Engineer: The target is nucleoid-associated protein HMPREF1253_1856: MAKFQGFPGGGNMNNMMKQMQKLQKQMEEMQDNLKEETTSFTSGGGAVEATVNGQKELLSIKLDKDVVDPDDVEMLEDLIVAAVNGALKESDEKAAKQMGKLTGGLNIPGLGL

The starting antibody Fv is: VH: QVQLQESGPGLVKPSETLSLTCTVSGFSVKSYFWHWVRQAPGKGLEWLGVIFTKGRAKYNTPFTSRLTISVDTSKNQFSLKLSSVTAADTAVYYCARLNLNYFDHWGQGTLVTVSS VL: EIVLTQSPDFQSVTPKEKVTITCRASQSNSRVLHWYQQKPDQSPKLLIKHASTLESGIPSRFSGSGSGTDFTLTINSLEAEDAATYYCQQSFSFPHTFGQGTKLEIK

Structure prediction before any mutation:
């Protein structure tokens, strides 16, 4: 698709196209970076550690051997749920902060973001 | 309304065993992780260890050979025994409840003095 | 073991001043770091959990920030009742550790 130069008002349209292209590229880079950004959280004072990435993937769970009790599986399950949900919550707060920085720098008519 | 109260002798002779009990009211000792923390006079807070609900415990490294923490679910209590005490073990001893990973309730503390 | 180092050890402060206390961790603790207030002859009291979440019932003049290894407790307009010793504490991993404490006095 060829770009036209010299149209009346073309400078305003060209600047808006550049801003939109910049935003799209920055959003793609942010999504790629989210996969690499890890967040860990523990429950039970360190008994269970969960690690997630910014794409909401659970990467690992670490268990302290002293909390593993075959006769009390429910406690271990509760600790795992708490650690994973805590890690996801912190990861989401990081991503929301980074998205706010990205969209706060651009003026895009009609986007509503 | 959760309340924790430490009890036990306030004076212990050197080389003997320090023994304290934390009585939990307003909540079951079965549901959370229960801890001991101490504070020597004029000093900071030092974590001693934790008891999990089925009697497994974890201790701070300097105390692994001398410290035993136990739980009595029928009395809704957990306890601390520290053997072979010296003057360096003189401190205020606190019991505390861990909620998720922070201490949300503390006992009032009890001073234990190690002296001849 | 994660060592927590607070600064300053002691500060004499005037009411209505802004006070900042720092806590540096020897390793990352993923914001599983908490702040406690201890008044003379009292047990510690939880102020802030997970670096920045204010505990229910704590005045809004208290705030916390930080992540990784560097954390800050701020009192925006000090009141006389805030004279106490303040401790940071991590429970990210065993053994749990406390900072050495920061004593605030009114003067």
């Amino acid at each position: 698709m060829a770009k036209f130069q010299g149209f009346p008002g073309g400078g305003n349209m060209n600047n808006m196209m550049k801003q939109m292209q910049k935003l799209q590229k920055q959003m793609e880079e942010m999504q790629d970076n989210l996969k690499e950004e890890t967040t860990s959280f523990t429950s039970g004072g360190g008994a269970v550690e969960a690690t997630v990435n910014g794409q909401k993937e659970l990467l690992s769970i670490k268990l302290d051997k002293d909390v593993v009790d075959p006769d009390d599986v429910e406690m271990l399950e509760d600790l795992i749920v708490a650690a994973v949900n805590g890690a996801l919550k912190e990861s989401d707060e990081k991503a929301a902060k980074q998205m706010g920085k990205l969209t706060g720098g651009l003026n895009i008519p009609g986007l509503g973001l | 309304q959760v309340q924790l109260q430490e009890s036990g002798p306030g004076l212990v002779k050197p080389s003997e065993t320090l023994s304290l009990t934390c009585t939990v009211s307003g909540f079951s000792v079965k549901s959370y992780f229960w801890h001991w923390v101490r504070q020597a006079p004029g000093k900071g807070l030092e974590w001693l260890g934790v008891i999990f609900t089925k009697g497994r415990a974890k201790y701070n490294t300097p105390f692994t050979s001398r410290l035993t923490i136990s739980v009595d679910t029928s009395k809704n209590q957990f306890s601390l025994k520290l053997s072979s005490v010296t003057a360096a073990d003189t401190a205020v001893y606190y019991c505390a409840r861990l909620n998720l990973n922070y201490f949300d309730h503390w006992g009032q503390g009890t001073l234990v003095t190690v002296s001849s | 073991e994660i060592v927590l180092t607070q600064s300053p050890d002691f500060q004499s402060v005037t009411p209505k001043e802004k006070v900042t206390i720092t806590c540096r961790a020897s390793q990352s603790n993923s914001r599983v770091l908490h702040w406690y207030q201890q008044k003379p002859d009292q047990s510690p009291k939880l102020l802030i959990k997970h670096a920045s979440t204010l505990e229910s019932g704590i005045p809004s003049r208290f705030s916390g920030s930080g992540s990784g290894t560097d954390f800050t407790l701020t009192i925006n307009s000090l009141e006389a009742e805030d004279a106490a010793t303040y401790y940071c504490q991590q429970s990210f991993s065993f053994p749990h550790t406390f900072g050495q404490g920061t004593k605030l006095e009114i003067k």

Analyst: Every structure, gain, loss and tie discussed here is computed rather than measured.

Engineer: Numbering each chain sequentially, the first round is heavy-chain F33T/R56Y/L100Y. F33 rests against target G44, M75 and L79, and R56 against target D66. L100 touches target S43 and shares backbone hydrogen bonds with G44 and G45. How does binding shift, if at all?

Analyst: Predicted binding shifts sharply downward, with no reliable placement on the target. Threonine may cover the hydrophobic patch poorly, but the three changes cannot be separated.

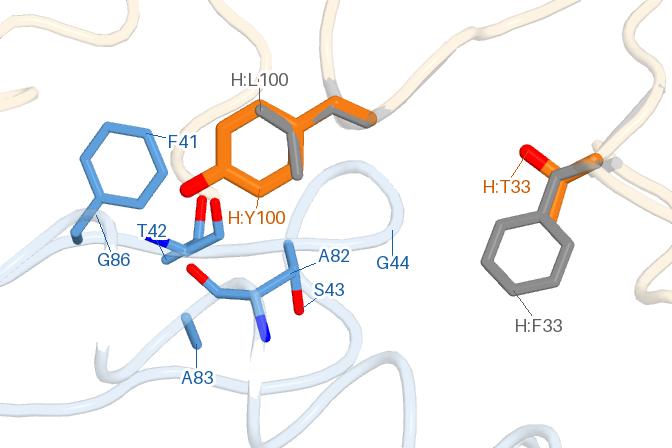
Heavy-chain L100Y/F33T overlaid on the earlier pose near target S43, G44 and A82, with old side chains gray, new ones orange and target residues blue. Only one of the repeated predictions is pictured each time, with dashes for its possible hydrogen bonds; the text goes by what most predictions agree on, which may be fewer bonds.

Engineer: Light-chain F94 lies against target G45 and G46. Would swapping the running best for F94L improve our hit?

Analyst: No, it's predicted to be a lateral move, so the start stays. Leucine only grazes target G45, and light-chain H96 loses its hydrogen bond there. New contacts from heavy-chain S31 to target D72 and heavy-chain L100 to target L79 may compensate.

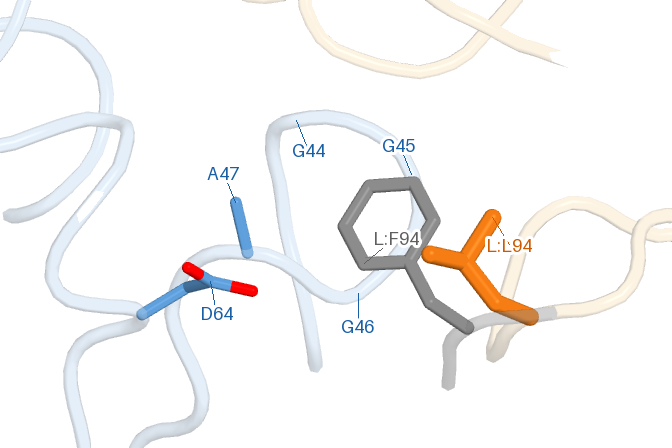
Light-chain F94L beside target G45, G46 and A47.

Engineer: Heavy-chain F33 covers target G44, M75 and L79, heavy-chain F52 meets target D66 and V67, and heavy-chain N101 hydrogen-bonds to the target's T42 backbone. Does F33G/F52Y/N101D give the target a stronger partner?

Analyst: No, a much weaker one is predicted, without a dependable pose. Glycine removes the ring, and aspartate cannot donate hydrogen bonds as asparagine does; either could contribute.

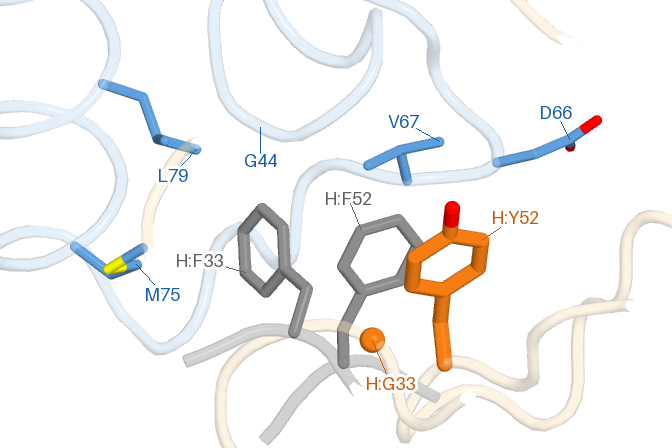
Heavy-chain F52Y/F33G with target G44, D66, V67, M75 and L79.

Engineer: Heavy-chain K54 skims target D69 and D71, heavy-chain R56 touches target D66, and light-chain N29 has no consistent contact. Heavy-chain K54N/R56K with light-chain N29V: good idea or bad?

Analyst: Good idea: predicted affinity rises, and this becomes the running best. N54 hydrogen-bonds to the target's D66 backbone and rests against D69. K56 still touches target D66, while V29 finds no steady partner. The short amide plausibly suits this backbone better than lysine, though no change is isolated.

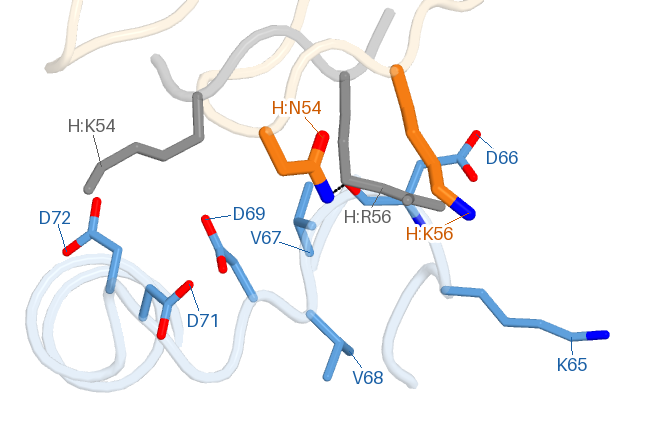
Heavy-chain K54N/R56K near target D66, D69 and D71.

Engineer: Building on that, take heavy-chain K30R/K56Y with light-chain S93D. K30 brushes target D72, K56 contacts target D66, and S93 skims target G45 and G46. Which way does binding move?

Analyst: Steeply downward in the prediction, with no trustworthy pose to explain it. Removing a positive charge and adding a negative one may suit this acidic site poorly.

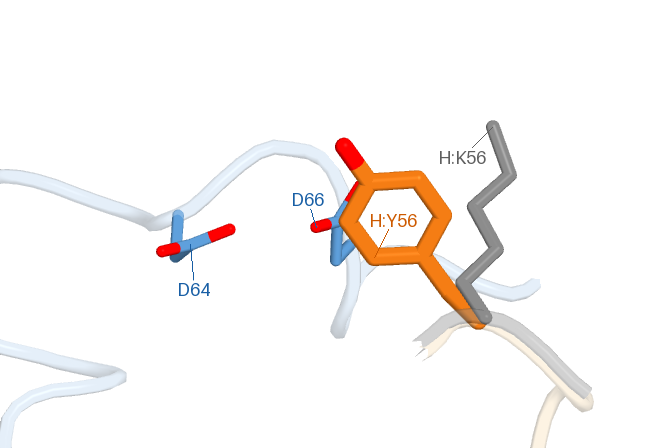
Heavy-chain K56Y overlaid on the earlier pose beside target D64 and D66.

Engineer: Next is heavy-chain F33D/N101D with light-chain F92Y. F33 covers target G44, V67, M75 and L79; N101 bonds to the target backbone at T42 and G45. F92 lies along target S40, F41 and T42, with a backbone hydrogen bond to T42. Is that an improvement?

Analyst: No, a large predicted setback, and the placement is uncertain. A charge against the hydrophobic patch is probably costly, although the other changes may share the blame.

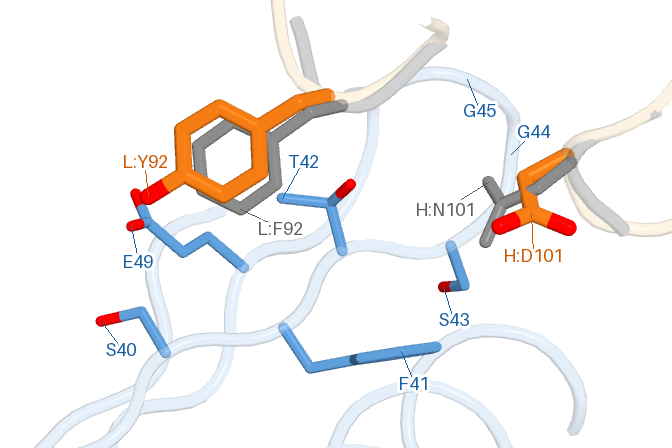
Light-chain F92Y and heavy-chain N101D overlaid on the earlier pose along target S40 through G45.

Engineer: Consider heavy-chain F33H/N54S with light-chain H96Q. F33 covers that same patch, N54 engages target D66 and D69, and H96 touches target G45 and bonds to its backbone. Does the target get a stronger partner?

Analyst: No, a far weaker one is expected, and no convincing pose emerges. Histidine keeps a ring but is more polar, and two hydrogen-bonding residues change alongside it, so the cause stays open.

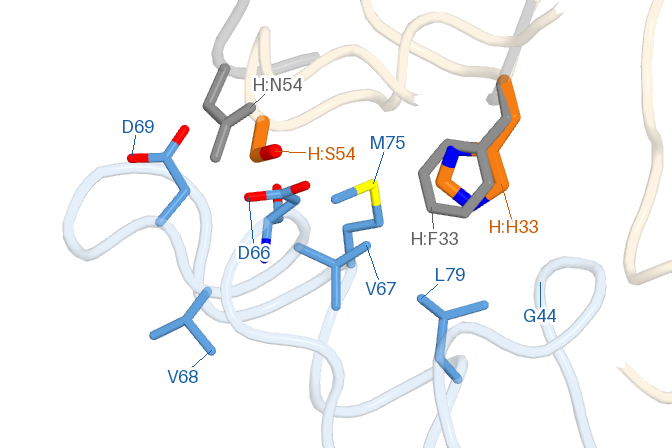
Heavy-chain F33H/N54S overlaid on the earlier pose near target D66, D69, M75 and L79.

Engineer: Light-chain F94 still sits against target G45 and G46. F94L on the current running best: good or bad for binding?

Analyst: Bad; modelled binding drops. Leucine again grazes target G45, and light-chain H96 loses its bond there. Heavy-chain N54 and L100 gain contact with target D66 and A82 respectively, but heavy-chain K58 loses its salt bridge to D66. That extra loss may explain why the same change now costs more.

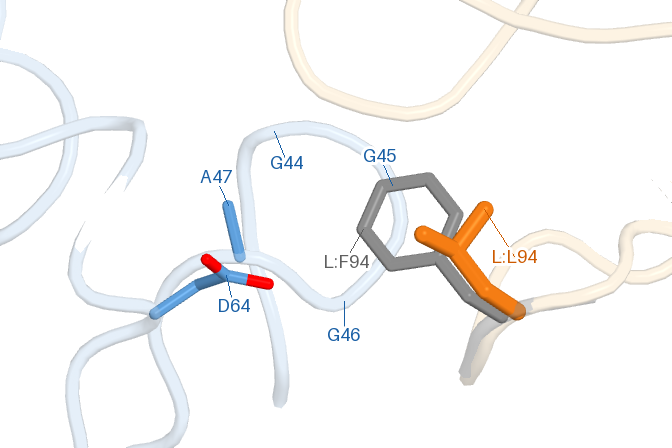
Light-chain F94L with target G45, G46 and D64.

Engineer: Heavy-chain L98 touches target G44, heavy-chain L100 engages target S43 through G45, and light-chain S93 brushes target G45 and G46. How does binding shift with heavy-chain L98V/L100V and light-chain S93I?

Analyst: Computed binding shifts downward, and the antibody sits differently. V98 has no steady contact, V100 moves to target D66 and V67, and I93 skims target A82. The shorter, beta-branched valines may fit the glycine loop less well, but none of the changes is tested alone.

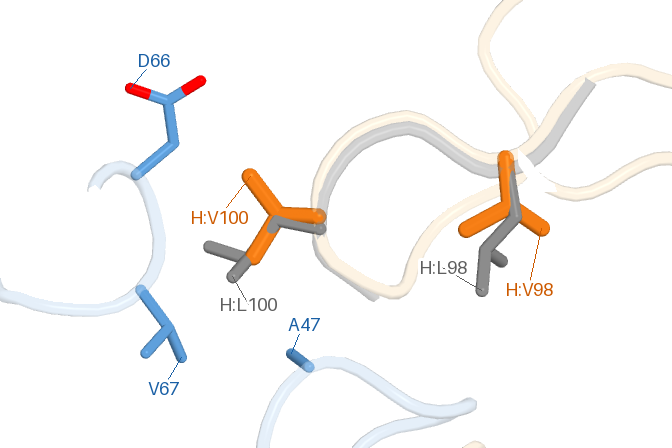
Heavy-chain L100V/L98V near target A47, D66 and V67, with the old binder overlaid on the new pose.

Engineer: Heavy-chain F33 covers the hydrophobic patch, light-chain F92 lines target S40 through T42, and light-chain H96 bonds to target G45. Would heavy-chain F33I with light-chain F92E/H96S improve our hit?

Analyst: No, a major predicted setback, leaving no credible pose. Losing three rings together probably removes too much packing surface.

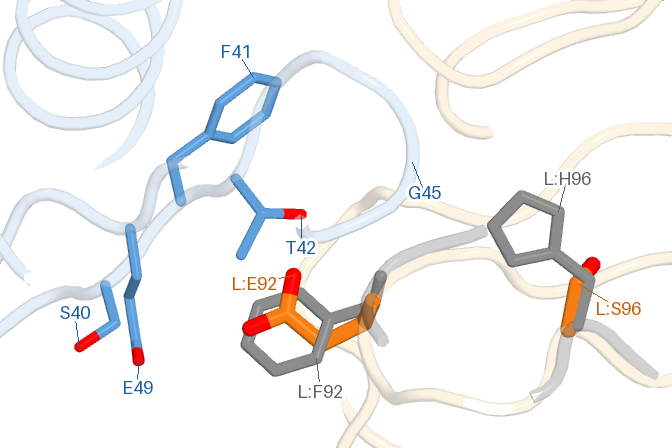
Light-chain F92E/H96S overlaid on the earlier pose beside target S40, F41, T42 and G45.

Engineer: Heavy-chain L100 touches target S43 and pairs its backbone with target G44 and G45. Does L100D make a stronger partner?

Analyst: Yes, a stronger one is predicted, and it becomes the running best. Aspartate gives up the S43 contact but keeps the backbone bonds, while heavy-chain T53 gains a hydrogen bond to target D72. Leucine's bulk seems dispensable, and the gain may come indirectly from a small resettling of the interface.

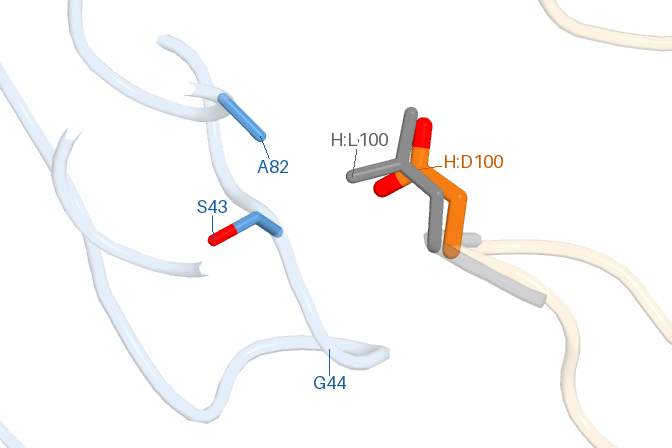
Heavy-chain L100D near target S43, G44 and A82.

Engineer: Heavy-chain N101 now bonds to the target backbone at T42, G44 and G45 and touches S43. N101D alone: good idea or bad?

Analyst: Bad idea; predicted binding drops. Aspartate merely skims target F41 through G45, and heavy-chain T53 trades its bond to target D72 for contact with M75. The target's backbone carbonyls probably need the amide as a donor.

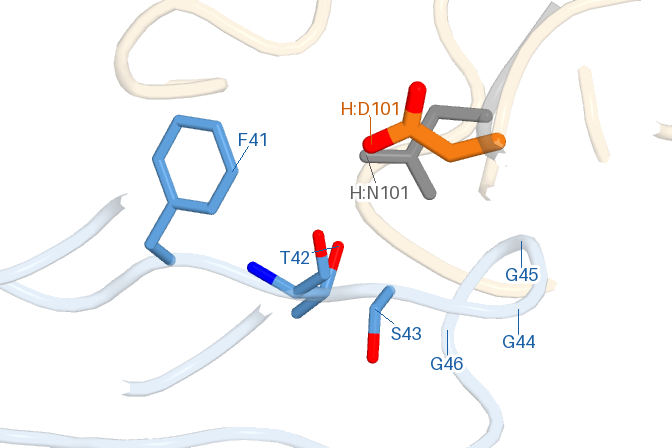
Heavy-chain N101D along target F41 through G46.

Engineer: Light-chain S91 shares a backbone hydrogen bond with target G46. How does binding shift with S91K?

Analyst: Far downward, by prediction. That bond survives, but heavy-chain D100 loses its bond to target G45, and heavy-chain T53 its bond to target D72. The long lysine may crowd the loop, though these losses only partly explain so large a drop.

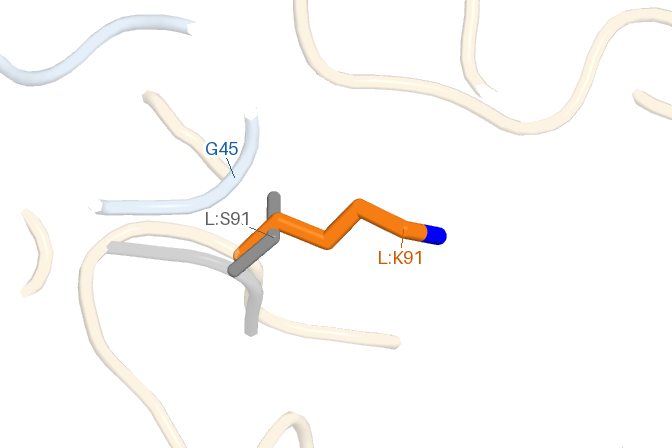
Light-chain S91K beside target G45.

Engineer: Heavy-chain K56 meets target D66, heavy-chain L98 meets target G44, and light-chain R31 forms salt bridges with target E90 and E93. Would heavy-chain K56D/L98E with light-chain R31L be an improvement?

Analyst: No, a severe computed setback, with no reliable placement. Each change makes the binder more negative, so repulsion from the target's acidic residues is a reasonable guess.

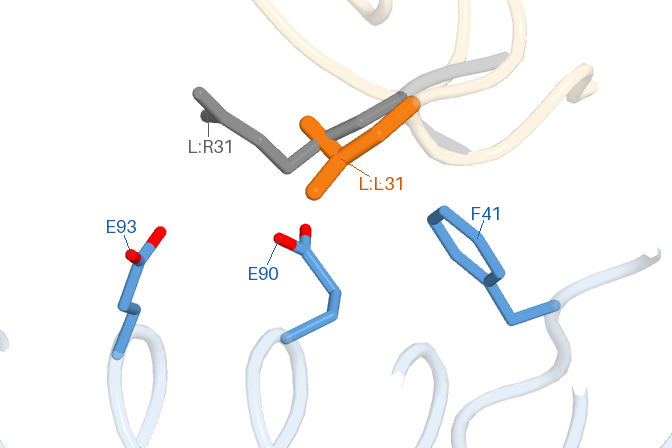
Light-chain R31L overlaid on the earlier pose near target F41, E90 and E93.

Engineer: Light-chain V32 rests against target F41. Does V32L give the target a stronger partner?

Analyst: No, an equivalent one is predicted, so the running best stays. Leucine reaches target F41 and T42, and light-chain F94 adds target A47. However, heavy-chain D100 loses its backbone bonds and light-chain H50 leaves target F41, so gains and losses appear to cancel.

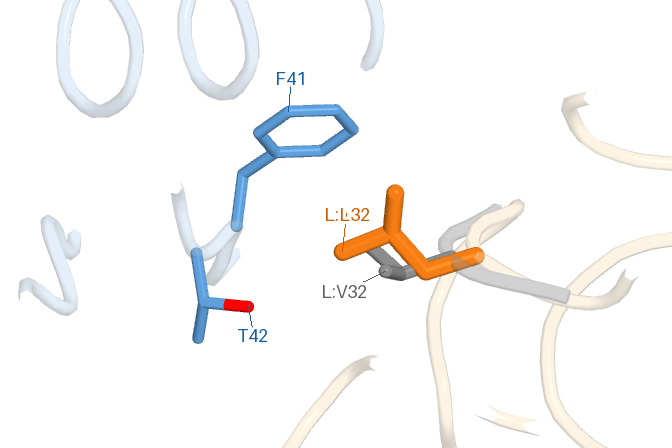
Light-chain V32L with target F41 and T42.

Engineer: Which design ranks highest overall?

Analyst: The one carrying heavy-chain K54N/R56K/L100D and light-chain N29V, predicted to bind far better than the start: VH: QVQLQESGPGLVKPSETLSLTCTVSGFSVKSYFWHWVRQAPGKGLEWLGVIFTNGKAKYNTPFTSRLTISVDTSKNQFSLKLSSVTAADTAVYYCARLNDNYFDHWGQGTLVTVSS VL: EIVLTQSPDFQSVTPKEKVTITCRASQSVSRVLHWYQQKPDQSPKLLIKHASTLESGIPSRFSGSGSGTDFTLTINSLEAEDAATYYCQQSFSFPHTFGQGTKLEIK

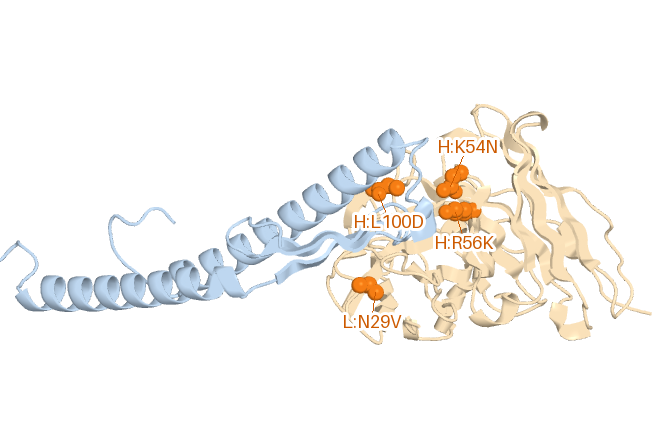
The whole final complex, with the target pale blue, the binder pale orange and side chains that differ from the start as orange spheres.

Engineer: What does this target want from a binder?

Analyst: The predictions favor hydrogen bonds to the target backbone from T42 through G46, supplied by the heavy-chain N101 amide, light-chain H96, and the backbones of heavy-chain D100 and light-chain S91. They also favor aromatic cover: heavy-chain F33 over target V67, M75 and L79, heavy-chain F52 beside it, light-chain F92 along the strand and light-chain F94 against the glycines.

Around that core, the favored design sets heavy-chain N54 against the target's D66 backbone, positive heavy-chain K56 and K58 near target D64 and D66, and light-chain R31 against target E90 and E93.

Single changes argue for aspartate over leucine at heavy-chain 100, and against aspartate at heavy-chain 101, lysine at light-chain 91 and leucine at light-chain 94. Combined changes warn, less specifically, against replacing heavy-chain F33 or stripping positive charge from the rim.